The target is adenylate cyclase Cya3 from Roseobacteraceae, possibly a single domain of it.

Target sequence: MGWLEVYADRPAEAFGHFEHAMRLSPLDPMNFNNLVGMASAHQISGGYGASADLFLRALMERPSAFWIHRNLAPALLAAGRIDEAEVSKAALLKAYPDMTIRRYKEAMVFSPQALEGFSVYLRKLGIPEE

Starting nanobody, numbered sequentially along the chain: QVQLVESGGGLVQAGGSLRLSCAASGFTYPPVFGYWYRQAPGKEREWVAAILIIDSVTRYADSVKGRFTISRDNAKNTVYLQMNSLKPEDTAVYYCNVRALSRSAVSRSYWGQGTQVTVSA

A model of the two together, with the target as the first chain:
Amino acid sequence: MGWLEVYADRPAEAFGHFEHAMRLSPLDPMNFNNLVGMASAHQISGGYGASADLFLRALMERPSAFWIHRNLAPALLAAGRIDEAEVSKAALLKAYPDMTIRRYKEAMVFSPQALEGFSVYLRKLGIPEE
Amino acid sequence: QVQLVESGGGLVQAGGSLRLSCAASGFTYPPVFGYWYRQAPGKEREWVAAILIIDSVTRYADSVKGRFTISRDNAKNTVYLQMNSLKPEDTAVYYCNVRALSRSAVSRSYWGQGTQVTVSA
Repeated sequence: MGWLEVYADRPAEAFGHFEHAMRLSPLDPMNFNNLVGMASAHQISGGYGASADLFLRALMERPSAFWIHRNLAPALLAAGRIDEAEVSKAALLKAYPDMTIRRYKEAMVFSPQALEGFSVYLRKLGIPEE
Repeated sequence: QVQLVESGGGLVQAGGSLRLSCAASGFTYPPVFGYWYRQAPGKEREWVAAILIIDSVTRYADSVKGRFTISRDNAKNTVYLQMNSLKPEDTAVYYCNVRALSRSAVSRSYWGQGTQVTVSA
């Protein structure tokens, strides 16, 4: 539901769907997926601080979800939380030592515009293109 | 009521060690990031060390790498700074800083009051 709007670059509609799903099932194990979806919608819409905080909340639910750092690190940098972004980058590279922007784009299903927007901040963090 | 209480500062001779503690209380969720900063007289506050508390990933300023270790004890909601091989230039007020989330997933940065570390030649 909400993920279709994220893929279609419609974050406002996606946010409504994720909020509704979370109200219906607050103790559901799938709450993690809704948190990630809401974080992604905020990131696309330029709400980088809210995005970062929702990604962090998702990590509290599932600490082994190291892949979240692919979006958390750039969201933190975009929010001006540079020291946090550098620690999140370190966590990303610990889990994925050969991470590149190309591999990031291949692993994600967001629109090309969204992926490029996120990649700007990954590049600023020093993640190589290739 | 949210509180951060630093302890473990004091006077130590060069080459000695100190362990700083930062006890966090009153938080709805445990802090997600922990930091140590320091400020020497007449200087800007500078970052010393950082930890992502969830998975213990750490980073250090170049001036303290190999001598200082940041760590955490989640059962006690406490962040530590182990300072070994102390030098007079490490003399400063040390501040704990944490990032913690509310129930609405809105985070805030919280600062301790600081603890003095003095390293004599």

All structures and binding outcomes described here come from a model, and none has been measured.

Together, F33I and R99N make predicted binding much weaker than that of the starting design, which remains the running best. In that design, binder Phe33 in CDR1 rests against target Leu56, Glu84 and Val87. Binder Arg99 in CDR3 forms a salt bridge with target Glu84 while lying close to target Arg81. The variant cannot be placed reliably on the target. Losing either the aromatic surface or the charge pair could account for this.

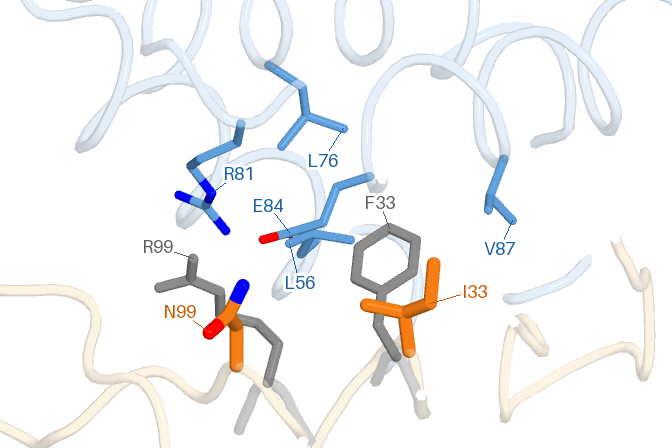
F33I and R99N, laid onto the earlier pose near target Leu56, Arg81, Glu84 and Val87, with old side chains gray, new ones orange and target residues blue. Dashes in these pictures mark polar contacts in a single prediction; only those that persist from model to model count as bonds in the text.

V57Y is predicted to reduce binding sharply and is not kept. Binder Val57 in CDR2 sits against Ala90 and Ala91 on a target helix. With tyrosine, the model finds no dependable binding arrangement, perhaps because a large, rigid ring cannot fit so close to the helix.

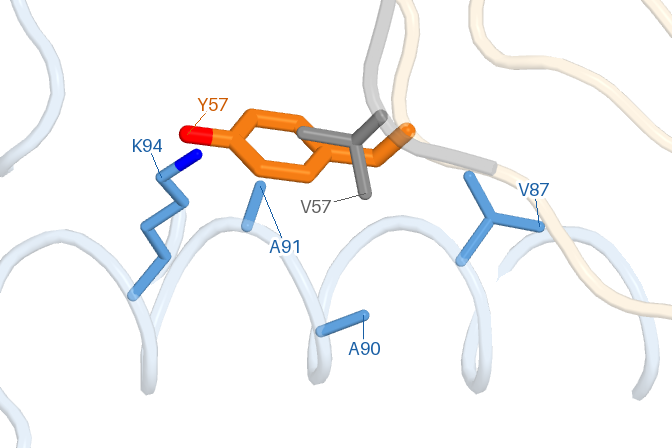
V57Y beside target Val87, Ala90, Ala91 and Lys94.

For V57M with A105H, the predicted binding outlook is about neutral, and the starting design is retained. Binder Met57 keeps the contacts with target Ala90 and Ala91 and also reaches Val87 and Lys94. In CDR3, His105 touches target Arg57, as alanine does, and adds target Leu54. Binder Tyr35 trades its contact with target Asp83 for a hydrogen bond to Glu84. Flexible methionine appears to fit where tyrosine does not, but the added contacts bring no net gain.

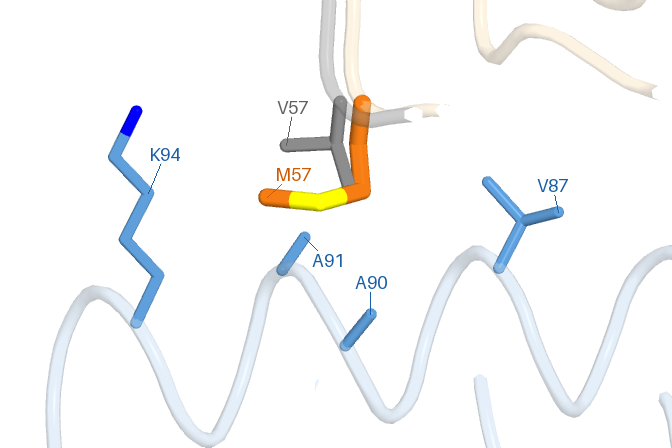
V57M beside target Val87, Ala90, Ala91 and Lys94.

The computed outcome of V32I is a large loss in engagement of the target, so valine stays. Binder Val32 in CDR1 lies against the hydrophobic target residues Leu56 and Met60. Isoleucine adds only one carbon, yet the resulting complex is too uncertain to read. There may be little spare room here, or the larger side chain may disturb the loop.

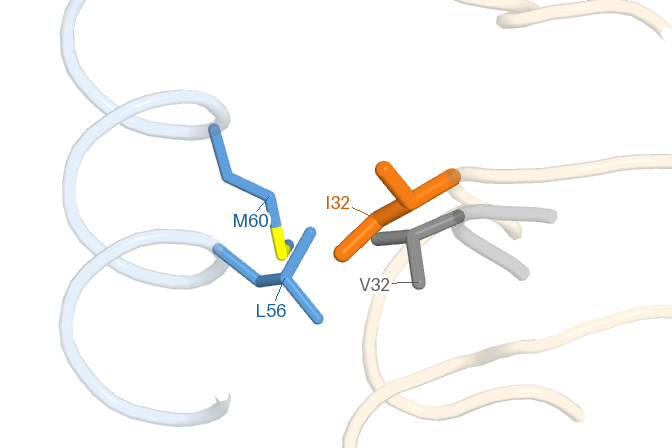
V32I beside target Leu56 and Met60.

The variant combining G34A and S107R is predicted to bind better and becomes the running best. Binder position 34 in CDR1 makes no persistent target contact as either residue. In CDR3, Ser107 hydrogen-bonds to target Asp53 and Arg81, whereas Arg107 has no lasting partner.

The new contacts arise elsewhere. Binder Tyr35 gains a hydrogen bond to the backbone of target Asp83 and a contact with Val87. Binder Pro30 takes over from Tyr29 and Val32 against target Met60, and Tyr29 also leaves target Arg57. A better seating of CDR1 may explain the result, although neither mutation can be credited alone.

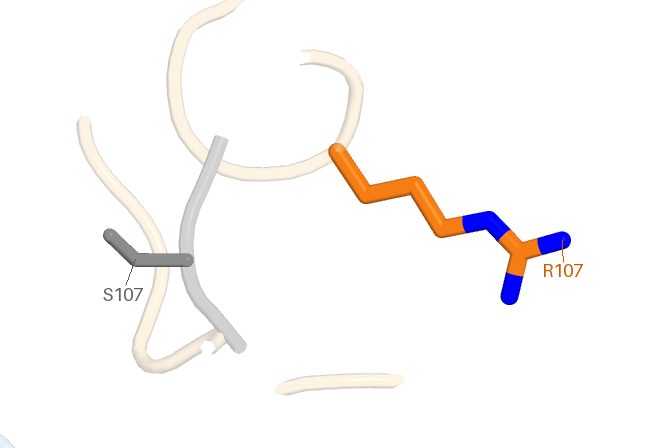
S107R, with the old binder laid onto the new pose and no target residue near enough to draw.

R108Q makes predicted binding weaker and is discarded. Binder Arg108 in CDR3 lies against target Arg81 despite their shared positive charge, and glutamine gives up that contact. Binder Tyr37 gains a hydrogen bond to target Asp83 and binder Arg99 gains contact with target Glu84, but these do not compensate. Arginine side chains can stack through their flat guanidinium groups, so this pairing may be worth more than its repulsion costs.

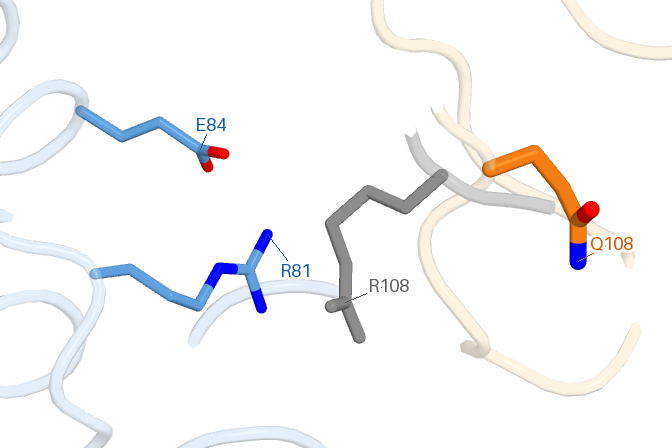
R108Q near target Arg81 and Glu84.

R59L is predicted to enhance binding and joins the running best. Binder Arg59 in CDR2 touches target Glu86, Val87 and Ala90 but forms no salt bridge with the glutamate. Leucine keeps the contacts with Glu86 and Val87, plausibly covering their nonpolar parts without the cost of shielding a charge from water. The Tyr37 hydrogen bond and Arg99 contact seen with R108Q appear here too, so they alone do not decide the outcome.

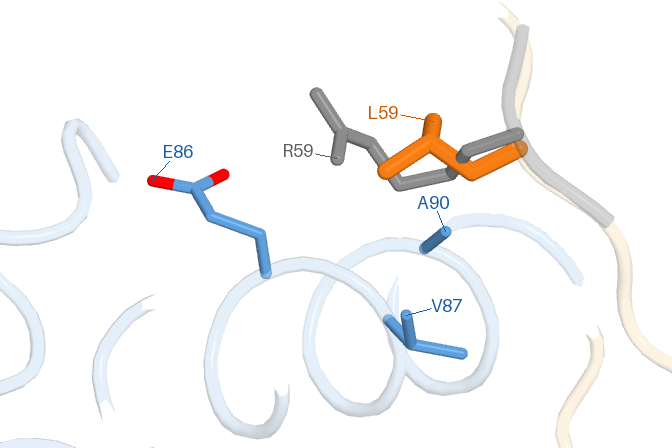
R59L beside target Glu86, Val87 and Ala90.

For I53L, the predicted binding outlook is positive, and the mutation is carried forward. Neither isoleucine nor leucine at this CDR2 position contacts the target consistently, and binder Arg99 loses some close contact with target Glu84. The contacts do not explain the gain. Leucine, which is not branched next to the backbone, may better suit the shape of the loop.

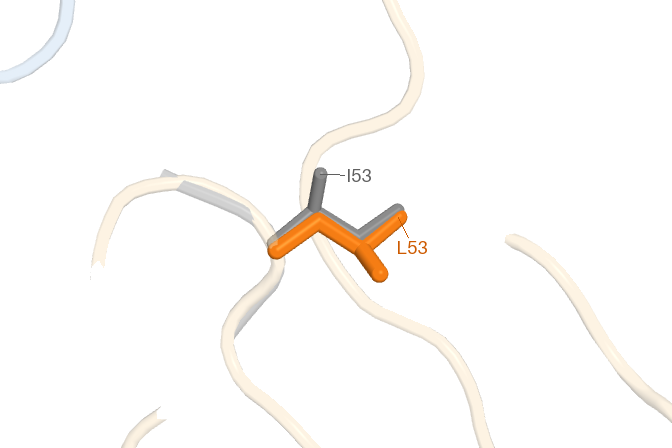
I53L, with no target residue near enough to draw.

The computed outcome of A50I with V57D is a loss in engagement, and both are dropped. In CDR2, binder Ala50 only grazes target Val87, while Ile50 presses against Asp83 and Val87. Binder Asp57 forms a salt bridge with target Lys94 and keeps Ala91 but loses Ala90.

The nanobody shifts, bringing its Trp47 into a hydrogen bond with target Asp83. Binder Tyr35 loses its hydrogen bonds to the backbone of target Asp83 and Glu84, along with its contact with Val87. Displacing this tyrosine may cost more than the new contacts provide, though either mutation could be the cause.

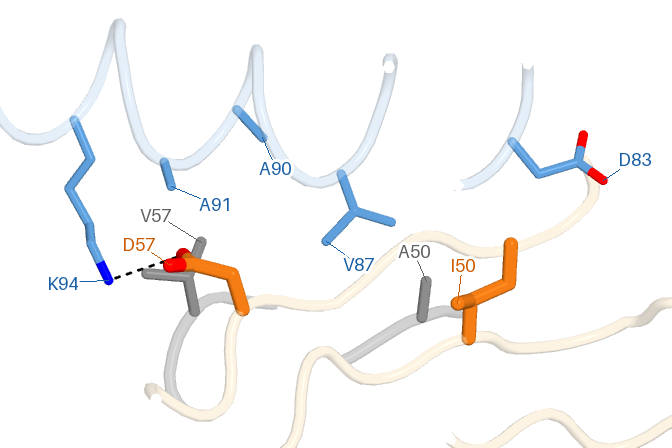
V57D and A50I beside target Asp83, Val87, Ala90, Ala91 and Lys94.

The L101E variant is predicted to bind far worse than the running best and is set aside. Binder Leu101 in CDR3 nestles among target Asp53, Leu56, Arg57 and Met60. Glutamate replaces this broad contact with a salt bridge to Arg57. The pose moves, and binder Ile54 and Arg108 leave target Met60 and Arg81, respectively. The site appears to need nonpolar coverage, and a carboxylate could also be repelled by target Asp53.

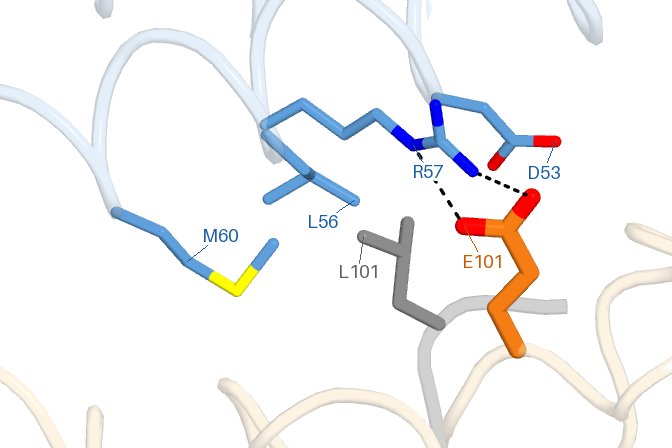
L101E among target Asp53, Leu56, Arg57 and Met60.

L59F and R108K together make predicted binding much weaker, and neither is kept. Binder Phe59 touches target Glu86 just as leucine does, so the larger ring finds no new partner. Binder Lys108 keeps the positive charge but loses target Arg81, which binder Arg107 approaches instead as the pose shifts. This fits a need for arginine itself at position 108, although the phenylalanine may share responsibility.

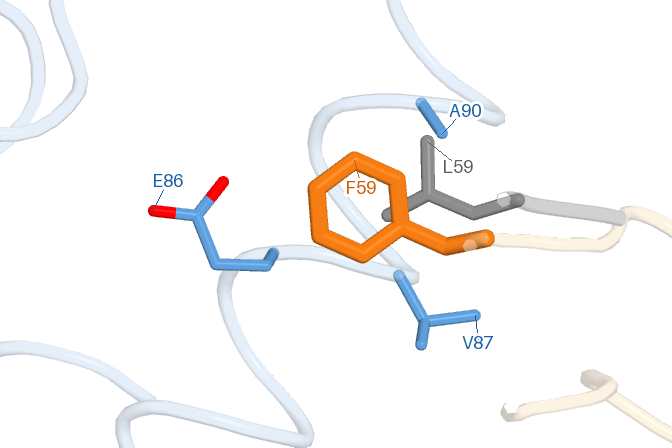
L59F beside target Glu86, Val87 and Ala90.

The reversion L59R is predicted to reduce binding, so leucine remains. In the running best, binder Leu59 touches only target Glu86. Arginine extends to Val87 and Ala90 as well, but the pose shifts and again no salt bridge forms. Both directions of this exchange favor leucine, suggesting that the character of the side chain matters more here than its reach.

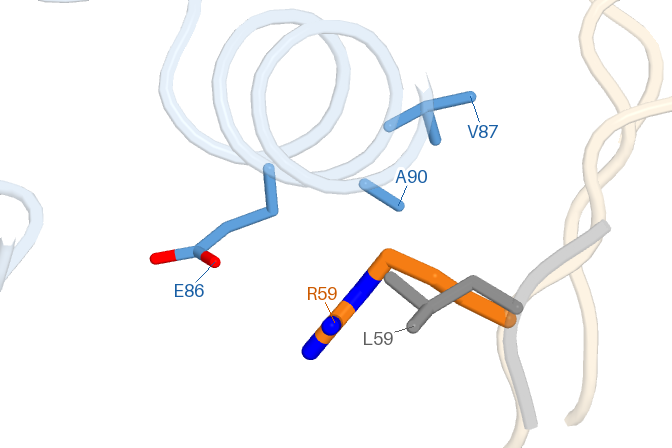
L59R beside target Glu86, Val87 and Ala90.

For I54N with L59V, the predicted binding outlook is strongly negative, and the running best is unchanged. Binder Ile54 in CDR2 covers a hydrophobic patch formed by target Leu59, Met60 and Pro63. Asparagine loses Met60 and only brushes the other two. Binder Val59 contacts target Val87 in place of Glu86.

In the altered pose, binder Arg108 leaves target Arg81, and binder Arg107 forms a salt bridge with target Glu84. Putting a polar amide on the hydrophobic patch is a plausible cause of the loss, but its effect cannot be separated from that of the valine.

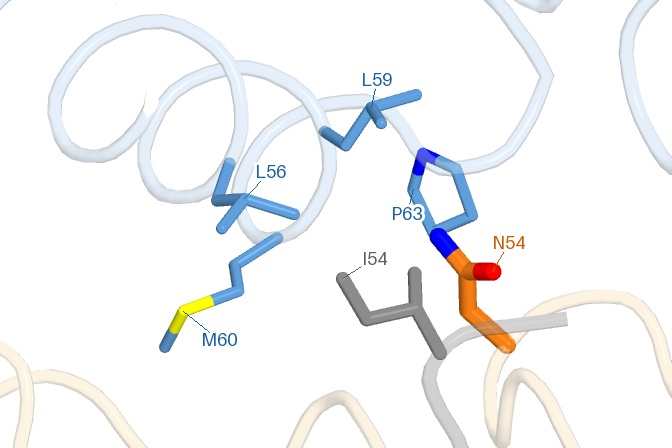
I54N beside target Leu56, Leu59, Met60 and Pro63.

The computed outcome of Y35R is a large loss in engagement, and tyrosine is retained. Binder Tyr35 in CDR1 hydrogen-bonds to the backbone of target Asp83 and Glu84 while resting against Asp83 and Val87. Arginine instead forms salt bridges with both acids. The nanobody moves, and target Asp83 loses its hydrogen bond with binder Tyr37 and its salt bridge with binder Arg99. The new charge seems to compete with existing partners while sacrificing the fit of the tyrosine.

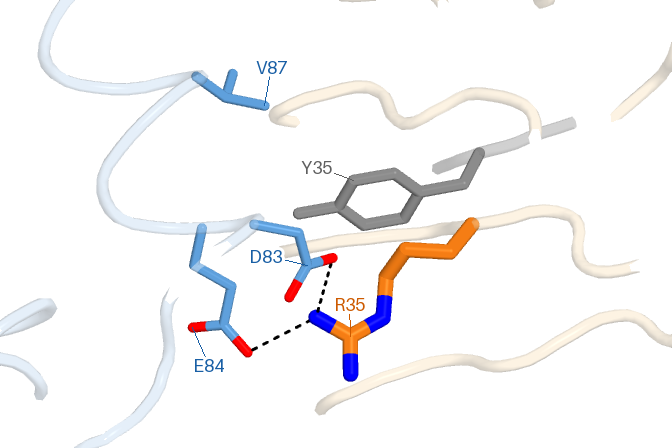
Y35R beside target Asp83, Glu84 and Val87.

The variant combining L52Y and D55L is predicted to bind far worse and is not carried forward. In CDR2, binder Leu52 lightly touches target His69, Val87 and Ala91, and tyrosine makes fuller contact with them. Binder Asp55 skims target Phe66 and His69, while leucine settles against Phe66.

These local gains come with a shifted pose, in which binder Pro30 and Ile54 lose target Met60 and binder Tyr35 loses target Val87. Added bulk in CDR2 may pry apart more valuable contacts, though neither mutation is tested alone.

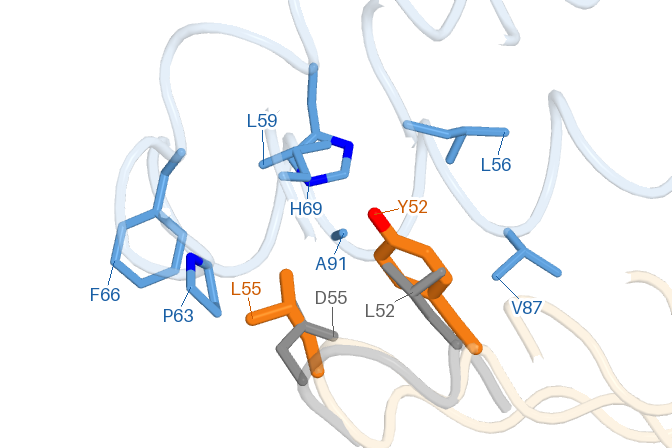
L52Y and D55L near target Phe66, His69, Val87 and Ala91.

Y35K makes predicted binding much weaker and is discarded. Like arginine, lysine at binder position 35 forms salt bridges with target Asp83 and Glu84 but gives up the backbone hydrogen bonds and the contact with Val87. The pose shifts, binder Arg99 loses its salt bridge to Asp83, and binder Arg108 leaves target Arg81. The two basic replacements suggest that charge pairing cannot stand in for the ring and hydroxyl of tyrosine.

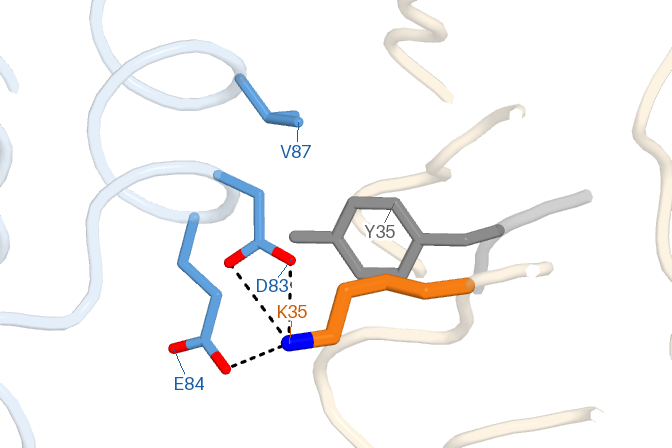
Y35K beside target Asp83, Glu84 and Val87.

R108E is predicted to reduce binding, so arginine stays. Although opposite in charge to target Arg81, binder Glu108 makes no stable contact with the target. In the shifted pose, binder Arg107 touches Arg81 and forms a salt bridge with target Glu84, without making up the loss. Glutamine, lysine and glutamate all fail to hold the contact at position 108, consistent with an interaction that depends on the length and shape of arginine.

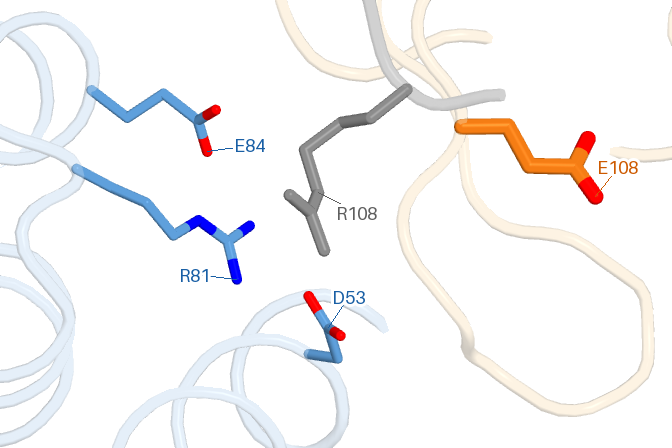
R108E near target Asp53, Arg81 and Glu84.

The best design overall carries G34A, I53L, R59L and S107R. It is predicted to bind far better than the starting nanobody, and its interface is modelled with confidence.

Final sequence: QVQLVESGGGLVQAGGSLRLSCAASGFTYPPVFAYWYRQAPGKEREWVAAILLIDSVTLYADSVKGRFTISRDNAKNTVYLQMNSLKPEDTAVYYCNVRALSRSAVRRSYWGQGTQVTVSA

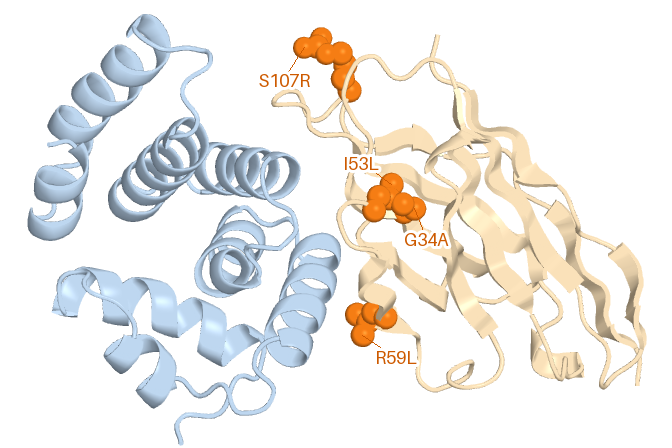
The final complex, with the target pale blue, the binder pale orange and side chains that differ from the start shown as orange spheres.

Against this target, the predictions favor nonpolar side chains over the surface formed by target Leu56, Leu59, Met60 and Pro63. Binder Pro30, Phe33, Ile54 and Leu101 provide that coverage, with the clearest evidence for leucine at 101. Around target Asp83, Glu84 and Val87, they favor binder Tyr35 for its ring and its hydrogen bonds to the target backbone, accompanied by a hydrogen bond from framework Tyr37 and salt bridges from Arg99.

Farther along that helix, the predictions favor a modest hydrophobic residue such as valine at binder position 57, facing target Ala90 and Ala91, and leucine over arginine at binder position 59, beside target Glu86. They also favor binder Arg108 against target Arg81 despite the like charges. Binder Leu53 and the Ala34 and Arg107 pair appear to help indirectly, without lasting target contacts of their own.

The changes to avoid, by these predictions, are isoleucine at binder position 32, tyrosine at 57, basic residues at 35, glutamate at 101 and replacement of Arg108. Combined changes that add bulk to CDR2 also fare poorly when they unseat Tyr35. No variant that introduces a salt bridge at a mutated position improves predicted binding, and each of them gives up existing nonpolar contacts or hydrogen bonds.